The target is a DUF5776 domain-containing protein from Levilactobacillus brevis, or possibly one domain of it: MYRDVQFTKQNRRHWYQRQPQTKRPQFVVTGYARTKAGTLRYQIHDVNHHSATDGQRGYITANSKFVMPTYYQTAPKRIKVISPHGVNAYRQINLTQKKRHYRVGTTITVKAIKSYHLTTRLVLSNGTYVTANKILVAKK

The starting binder is a nanobody (VHH): QVQLQESGGGLVQAGGSLRLSCAASGNLFSLFEIGWYRQAPGKEREFVAAIYNNGRAYYADSVKGRFTISRDNAKNTVYLQMNSLKPEDTAVYYCASGDPQYWGQGTQVTVSS

A model of the two together, with the target as the first chain:
Amino acid sequence: MYRDVQFTKQNRRHWYQRQPQTKRPQFVVTGYARTKAGTLRYQIHDVNHHSATDGQRGYITANSKFVMPTYYQTAPKRIKVISPHGVNAYRQINLTQKKRHYRVGTTITVKAIKSYHLTTRLVLSNGTYVTANKILVAKK
Amino acid sequence: QVQLQESGGGLVQAGGSLRLSCAASGNLFSLFEIGWYRQAPGKEREFVAAIYNNGRAYYADSVKGRFTISRDNAKNTVYLQMNSLKPEDTAVYYCASGDPQYWGQGTQVTVSS
């Protein structure tokens, strides 16, 4: 994380260590900026509560090799459940009215994706909804 | 593991107010939206309100304008302020997180006419 859109050693605030998908740092995007060369940067607010960086503000890369949306934005064909407690399929898009439980390691075929407020939901072939949160499910 | 604890339930007269609290431990508070759900006797659990880690909130139509969800990042706590309570709001209220796969124990809210 950097204090300015031009990334230099002098303006670096923090270096986030590489982490498994279930432990990756979380950020709220508060704005966008471009360098003189046109490179996109995300202006962020660190929301990793109980960390040394919690509440800090700065700029991070917009490079998809290093940052990604928390929820899938396009429907993967299949997902694997990576949550240790599993995930549920629900009849309602707000994830109520449980229909089925899927254990960790289960592969699920996805038919569609729908937006729901600031999230997305995966739609299964039977019309039920599952979380699209990358902390809980991984594209296969 | 991460835990969720509800408090603040009780008996209240119709038209009254009540504030529920949900204390979240671990990293649930920062990683997921936190929401309130309720279940009346003989009914299925229904969504009430949720709040994102950036403070944006959304509500079920049945509670819009009467209930307000909020968060206190210093205390890792989410609140549900319930105003203009009706007997139809009588239920066990659950705090939930992890879209949602983690649930609290529930707190009873009873609204008398």
């Amino acid at each position: 994380m950097y204090r300015d859109v031009q990334f230099t050693k002098q303006n670096r605030r923090h270096w986030y260590q590489r982490q498994p998908q279930t432990k990756r740092p979380q950020f709220v995007v508060t704005g966008y900026a471009r360098t003189k060369a046109g490179t996109l940067r995300y202006q962020i607010h660190d929301v990793n509560h109980h960390s040394a960086t919690d509440g800090q503000r700065g700029y991070i890369t917009a490079n998809s090799k290093f940052v990604m949306p928390t929820y899938y934005q396009t429907a993967p064909k299949r997902i694997k459940v990576i949550s240790p407690h599993g995930v549920n399929a629900y009849r309602q898009i707000n994830l109520t009215q449980k229909k089925r439980h899927y254990r960790v390691g289960t592969t699920i075929t996805v038919k569609a994706i729908k937006s729901y407020h600031l999230t997305t939901r995966l739609v299964l072939s039977n019309g039920t909804y599952v979380t699209a949160n990358k902390i809980l499910v991984a594209k296969k | 593991q991460v835990q969720l604890q509800e408090s603040g339930g009780g008996l209240v007269q119709a038209g009254g107010s009540l504030r529920l609290s949900c204390a979240a431990s671990g990293n649930l508070f920062s990683l997921f939206e936190i929401g309130w759900y309720r279940q009346a006797p003989g009914k299925e659990r229904e969504f009430v309100a949720a709040i994102y880690n950036n403070g944006r909130a959304y509500y079920a139509d049945s509670v819009k304008g009467r209930f307000t969800i909020s968060r206190d990042n210093a205390k890792n706590t989410v609140y549900l302020q319930m105003n203009s309570l009706k007997p139809e709001d009588t239920a066990v209220y659950y705090c939930a997180s992890g879209d949602p796969q983690y649930w609290g124990q529930g707190t009873q809210v009873t609204v008398s006419s």

The site combines target strand residues, including V87, Y90, Y116, T119, R121 and T131, with loop residues such as V47, H49, H50, Y71, H85, N94 to Q97, H117, L118, I135 and L136. Numbering runs sequentially along each chain rather than following an antibody scheme. All structures and binding effects here are computed predictions, not measurements.

Each trial makes one substitution in the baseline, the best design so far. The first baseline is the starting nanobody, which the modelling cannot place reliably on the target.

## Trial 1: Y58S

Is Y58S a help, a hindrance or neither for binding? A predicted hindrance. It replaces an aromatic ring in the binder's CDR2 with a small polar group. Neither design has a dependable pose, so no particular contact can be blamed.

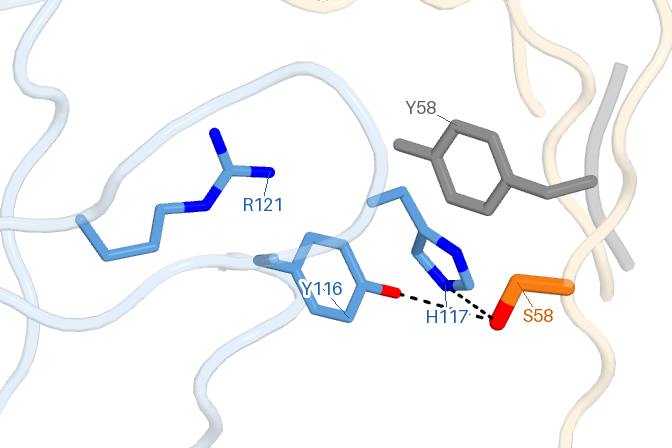
Y58S near target residues Y116, H117 and R121, with the old side chain gray, the new one orange and the target's residues blue. These views use one predicted model apiece and draw its polar contacts as dashes; the text follows the consensus of the predictions, so the two can differ.

## Trial 2: Q101N

What does Q101N do to affinity? It reduces it, in the prediction. This CDR3 side chain keeps its amide but becomes one carbon shorter. With both poses uncertain, the contacts offer no explanation.

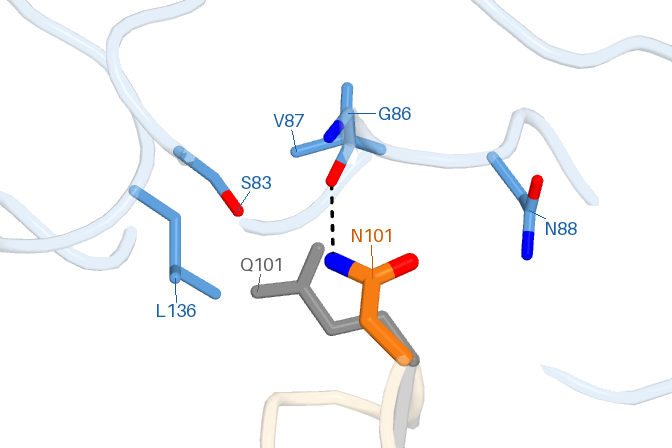
Q101N near target residues G86, V87, N88 and L136, with the old binder laid onto the new pose.

## Trial 3: R56K

Say we put R56K into the binder: gain, loss or no real change? No real change is predicted. The CDR2 position stays long and positively charged, and the binder's placement stays unresolved. Arginine is retained.

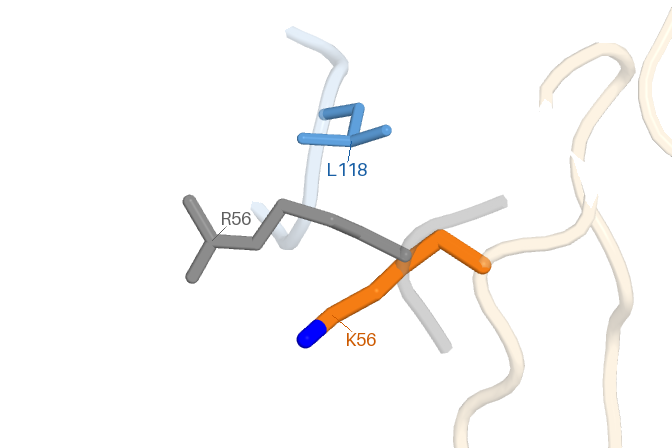
R56K beside target residue L118.

## Trial 4: S30T

True or false: S30T boosts affinity. False; predicted affinity stays about level. Threonine keeps the hydroxyl at this CDR1 position and adds a methyl group. Where serine had no reliable placement, it rests against target N48 and hydrogen-bonds to the backbone of target H49. These contacts bring no clear advantage, so the baseline stands.

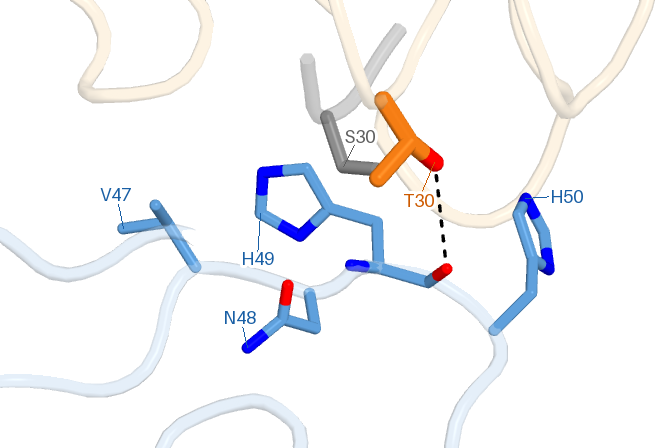
S30T with target residues V47, N48, H49 and H50.

## Trial 5: D99V

Does D99V make a better binder? No, it is predicted to make a worse one. A negatively charged CDR3 side chain gives way to a branched hydrocarbon. Lost polar interactions could be the cause, but neither pose is firm enough to show this.

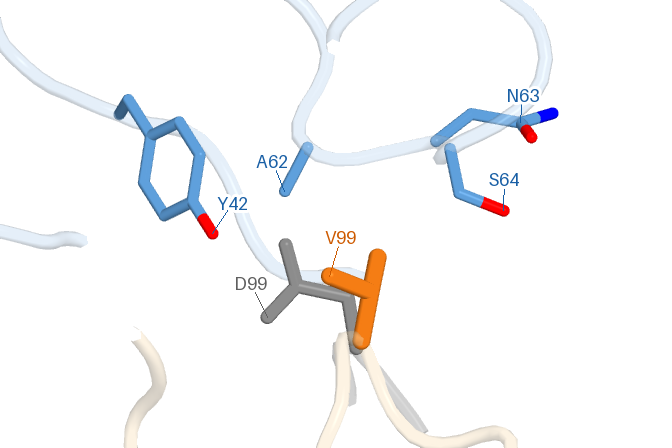
D99V near target residues Y42, A62, N63 and S64, with the old binder laid onto the new pose.

## Trial 6: E33L

Does E33L retain, exceed or fall short of the baseline's binding? It falls short in the modelling. Leucine removes a negative charge from the binder's CDR1 and adds hydrophobic surface. Neither version docks convincingly, leaving the reason open.

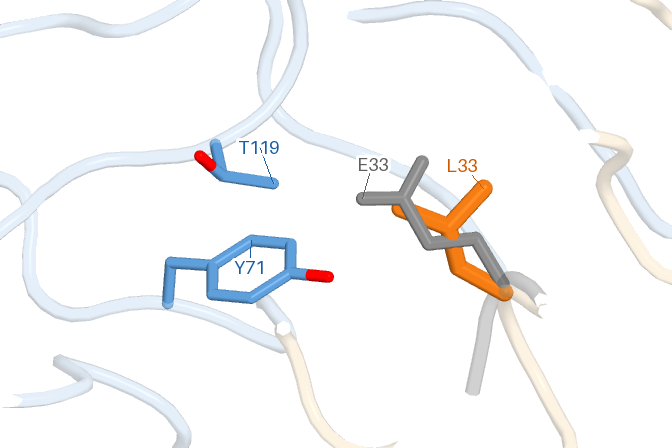
E33L near target residues Y71 and T119, with the old binder laid onto the new pose.

## Trial 7: Y52V

What is the verdict on Y52V: help, hindrance or neither? A hindrance, by prediction. Valine has neither the flat ring nor the hydroxyl of this CDR2 tyrosine. Without a trustworthy pose for either design, the cost cannot be traced to a target residue.

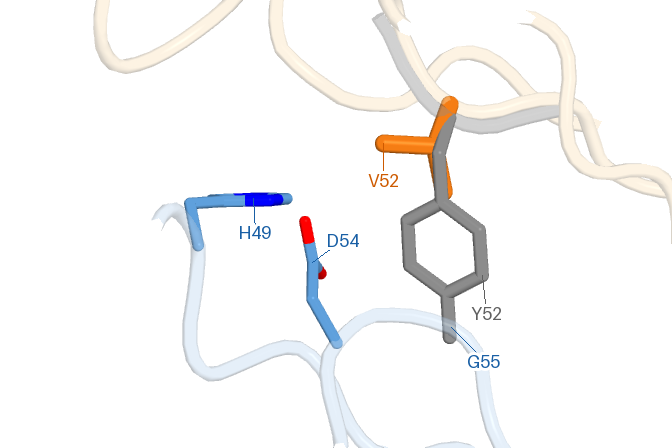
Y52V near target residues H49, D54 and G55, with the old binder laid onto the new pose.

## Trial 8: F32V

How does F32V affect affinity? It lowers the computed affinity. The CDR1 position remains hydrophobic but loses size and its aromatic ring. Reduced packing is a possible reason, though both placements are too uncertain to confirm it.

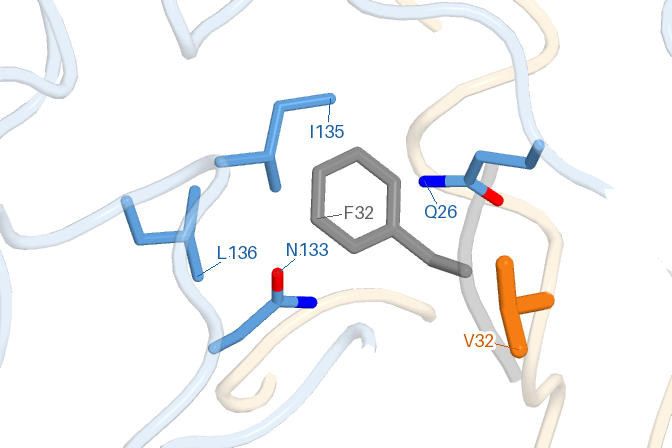
F32V with target residues Q26, N133, I135 and L136.

## Trial 9: S30L

Suppose the binder carries S30L: gain, loss or no real change? A predicted loss. As with serine, no dependable pose emerges. Since threonine is tolerated here and leucine is not, this CDR1 position may prefer a small side chain with a hydroxyl.

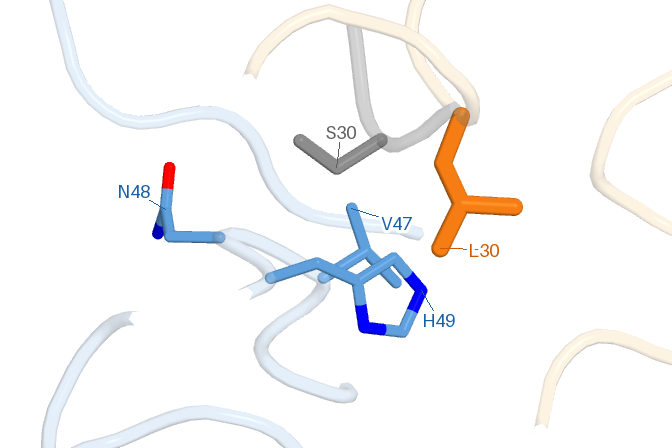
S30L with target residues V47, N48 and H49.

## Trial 10: P100N

True or false: P100N raises affinity. True, and the predicted rise is large. The previously unplaced binder now has a defined pose. In CDR3, N100 hydrogen-bonds through its backbone to target Y90. It also hydrogen-bonds to the backbone of target N94 and L95, and packs against L95.

Proline restricts the chain and cannot donate a hydrogen bond, whereas asparagine's amide can both donate and accept. That likely suits the exposed backbone of this target loop. P100N is carried forward as the new baseline.

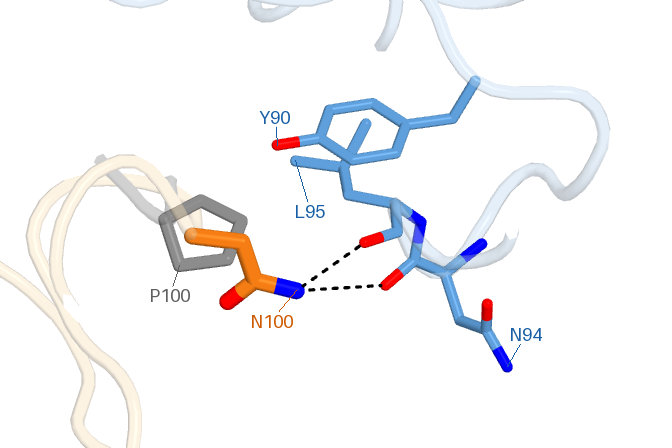
P100N with target residues Y90, N94 and L95.

## Trial 11: Y58D

Is the binder better with Y58D? No, it is predicted to be far worse. In the baseline, binder Y58 lies against target Y116 and H117; aspartate only grazes H117. Binder Y52 also loses its hydrogen bond to the backbone of target L118 and its packing on T119, and new contacts elsewhere do not compensate. Together with Y58S, this suggests that a small polar group cannot replace the ring's broad surface.

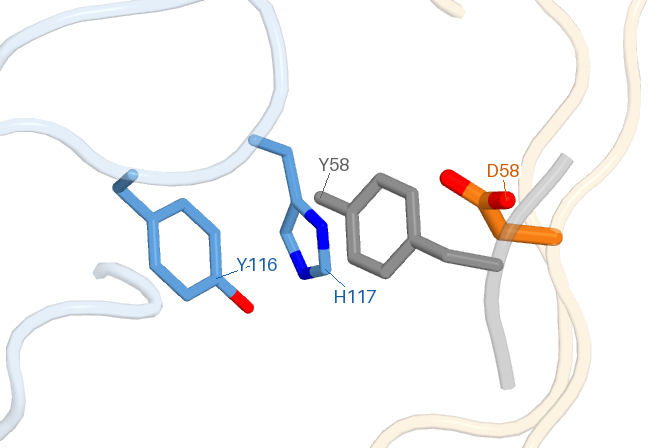
Y58D with target residues Y116 and H117.

## Trial 12: N100S

Does N100S match, exceed or fall short of the baseline? Its predicted binding falls far short. Serine keeps the backbone hydrogen bond to target Y90 but loses the bonds to target N94 and L95, along with the packing on L95. The binder's CDR1 also gives up packing on target H49 and L136. Simply removing proline therefore seems insufficient: asparagine's reach and amide probably anchor CDR3.

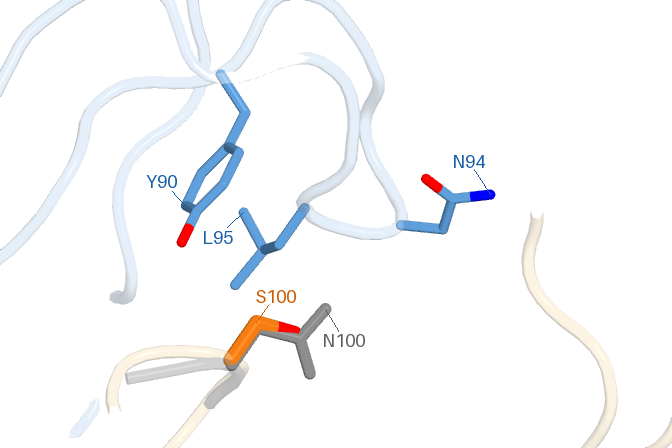
N100S with target residues Y90, N94 and L95.

## Trial 13: Y102G

Would Y102G help, hinder or do neither? It is predicted to hinder greatly. This CDR3 tyrosine packs against target H85 and hydrogen-bonds to it, while glycine holds no lasting contact. The pose shifts, and CDR1 loses packing on target Q26, H49 and I135, although other contacts form. Both the missing ring and glycine's flexibility may contribute.

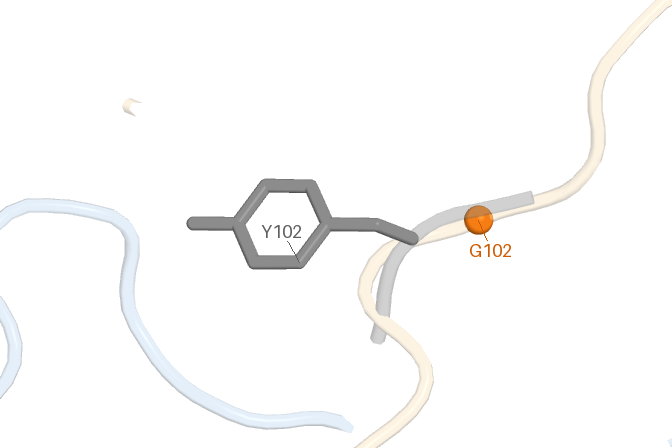
Y102G with the old binder laid onto the new pose and no target residue close enough to be drawn.

## Trial 14: Y52H

What does Y52H do to affinity? It leaves the predicted affinity about the same. Tyrosine packs on target L118 and T119 and hydrogen-bonds to the L118 backbone; histidine keeps only the packing on L118. Given that valine fares worse on the starting design, a flat ring may matter more here than the hydrogen bond. The baseline keeps tyrosine.

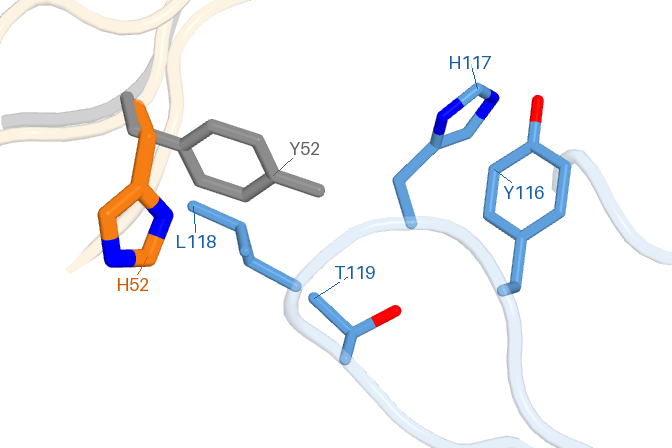
Y52H with target residues Y116, H117, L118 and T119.

## Trial 15: D99W

Say we introduce D99W: gain, loss or no real change? A large predicted loss. Binder D99 hydrogen-bonds to target Y71 and T131 and packs against them and L136. With tryptophan, the binder no longer has a reliable pose. The bulky ring probably fits poorly where a compact carboxylate meets the target's hydroxyl-bearing residues.

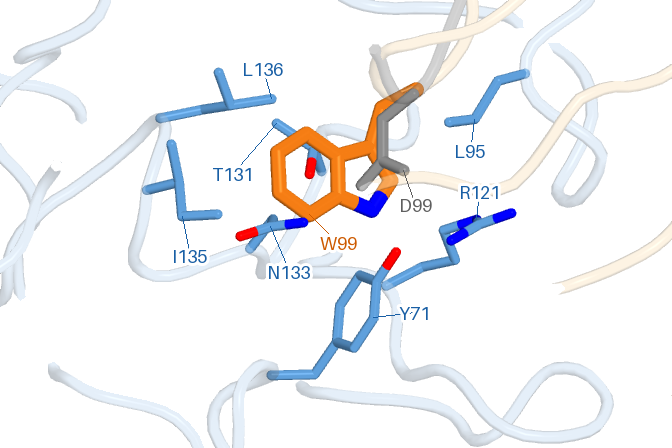
D99W laid onto the baseline's pose, with target residues including Y71, R121, T131 and L136.

## Trial 16: D99Q

True or false: D99Q strengthens binding. False; predicted affinity drops sharply. Glutamine keeps aspartate's contacts, adds a hydrogen bond to target R121 and also packs on target L95, so the local contacts do not explain the drop.

Farther away, binder F29 and R71 lose their contacts with target H49, and binder N54 leaves target V28. The longer side chain may disturb how the binder sits, or the negative charge may matter. Valine, tryptophan and glutamine all lack that charge, and all fare worse than aspartate.

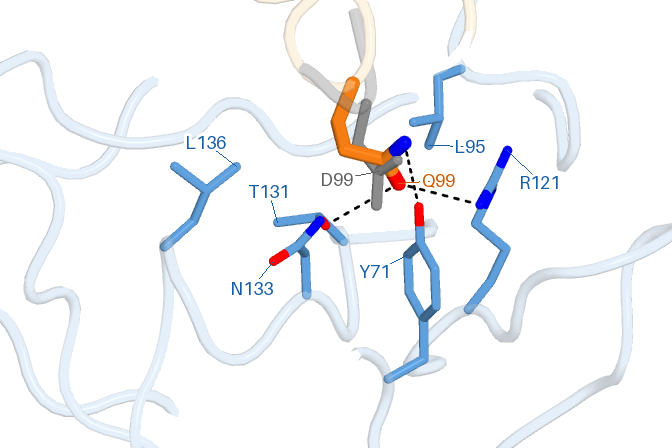
D99Q with target residues including Y71, L95, R121 and T131.

## Trial 17: Y58F

Does Y58F make a better binder? Yes, according to the prediction. Without its hydroxyl, the ring packs on target H117 and L118 rather than Y116 and H117. Binder F47 and Y52 also come against target H117, and binder D99 against target L95. Meanwhile, binder Y52 loses its hydrogen bond to the target L118 backbone, and binder F32 leaves target I135.

With serine and aspartate both unfavorable, the likely lesson is that this position needs a ring, and a less polar one sits better beside target L118. Y58F is carried forward.

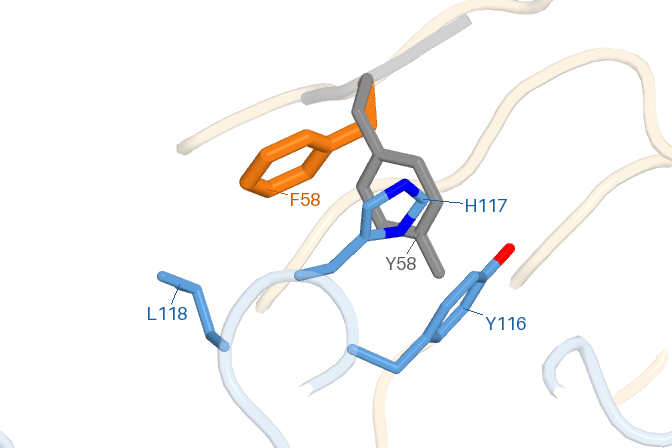
Y58F with target residues Y116, H117 and L118.

## What this target wants

The best design is P100N+Y58F, with a confidently modelled interface and predicted binding far better than the start: QVQLQESGGGLVQAGGSLRLSCAASGNLFSLFEIGWYRQAPGKEREFVAAIYNNGRAFYADSVKGRFTISRDNAKNTVYLQMNSLKPEDTAVYYCASGDNQYWGQGTQVTVSS

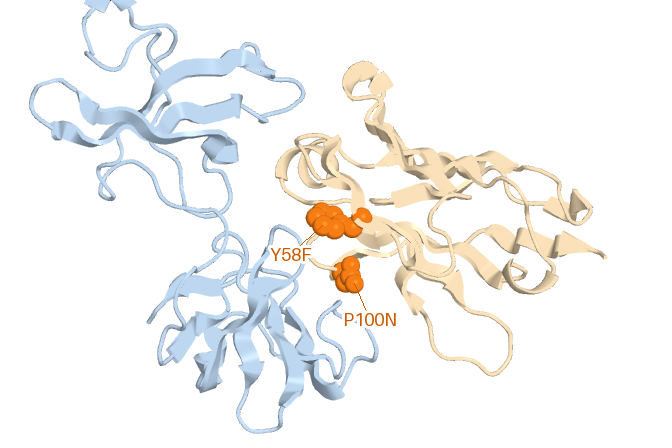
The whole final complex, with the target pale blue, the binder pale orange and the side chains that differ from the start as orange spheres.

The predictions favor a precisely fitted, polar CDR3. Asparagine at binder position 100 engages target Y90, N94 and L95, and aspartate at 99 hydrogen-bonds to target Y71 and T131. Binder Q101 rests on target V87. Tyrosine is preferred to glycine at 102, although its contact with target H85 is not among those of the final model.

In CDR2, they favor rings against target H117 and L118: phenylalanine at 58, and tyrosine or histidine at 52. In CDR1, binder F29, L31 and F32 supply hydrophobic packing on target H49, I135 and L136, respectively. Framework residues Y37, R71 and N76 add hydrogen bonds to target N94, H49 and H50, respectively, though no trial varies them.

The predictions argue against proline or serine at 100, valine, tryptophan or glutamine at 99, and small polar residues at 58. Less securely, because the poses are uncertain, they also disfavor leucine at 30 or 33, valine at 32 or 52, and asparagine at 101.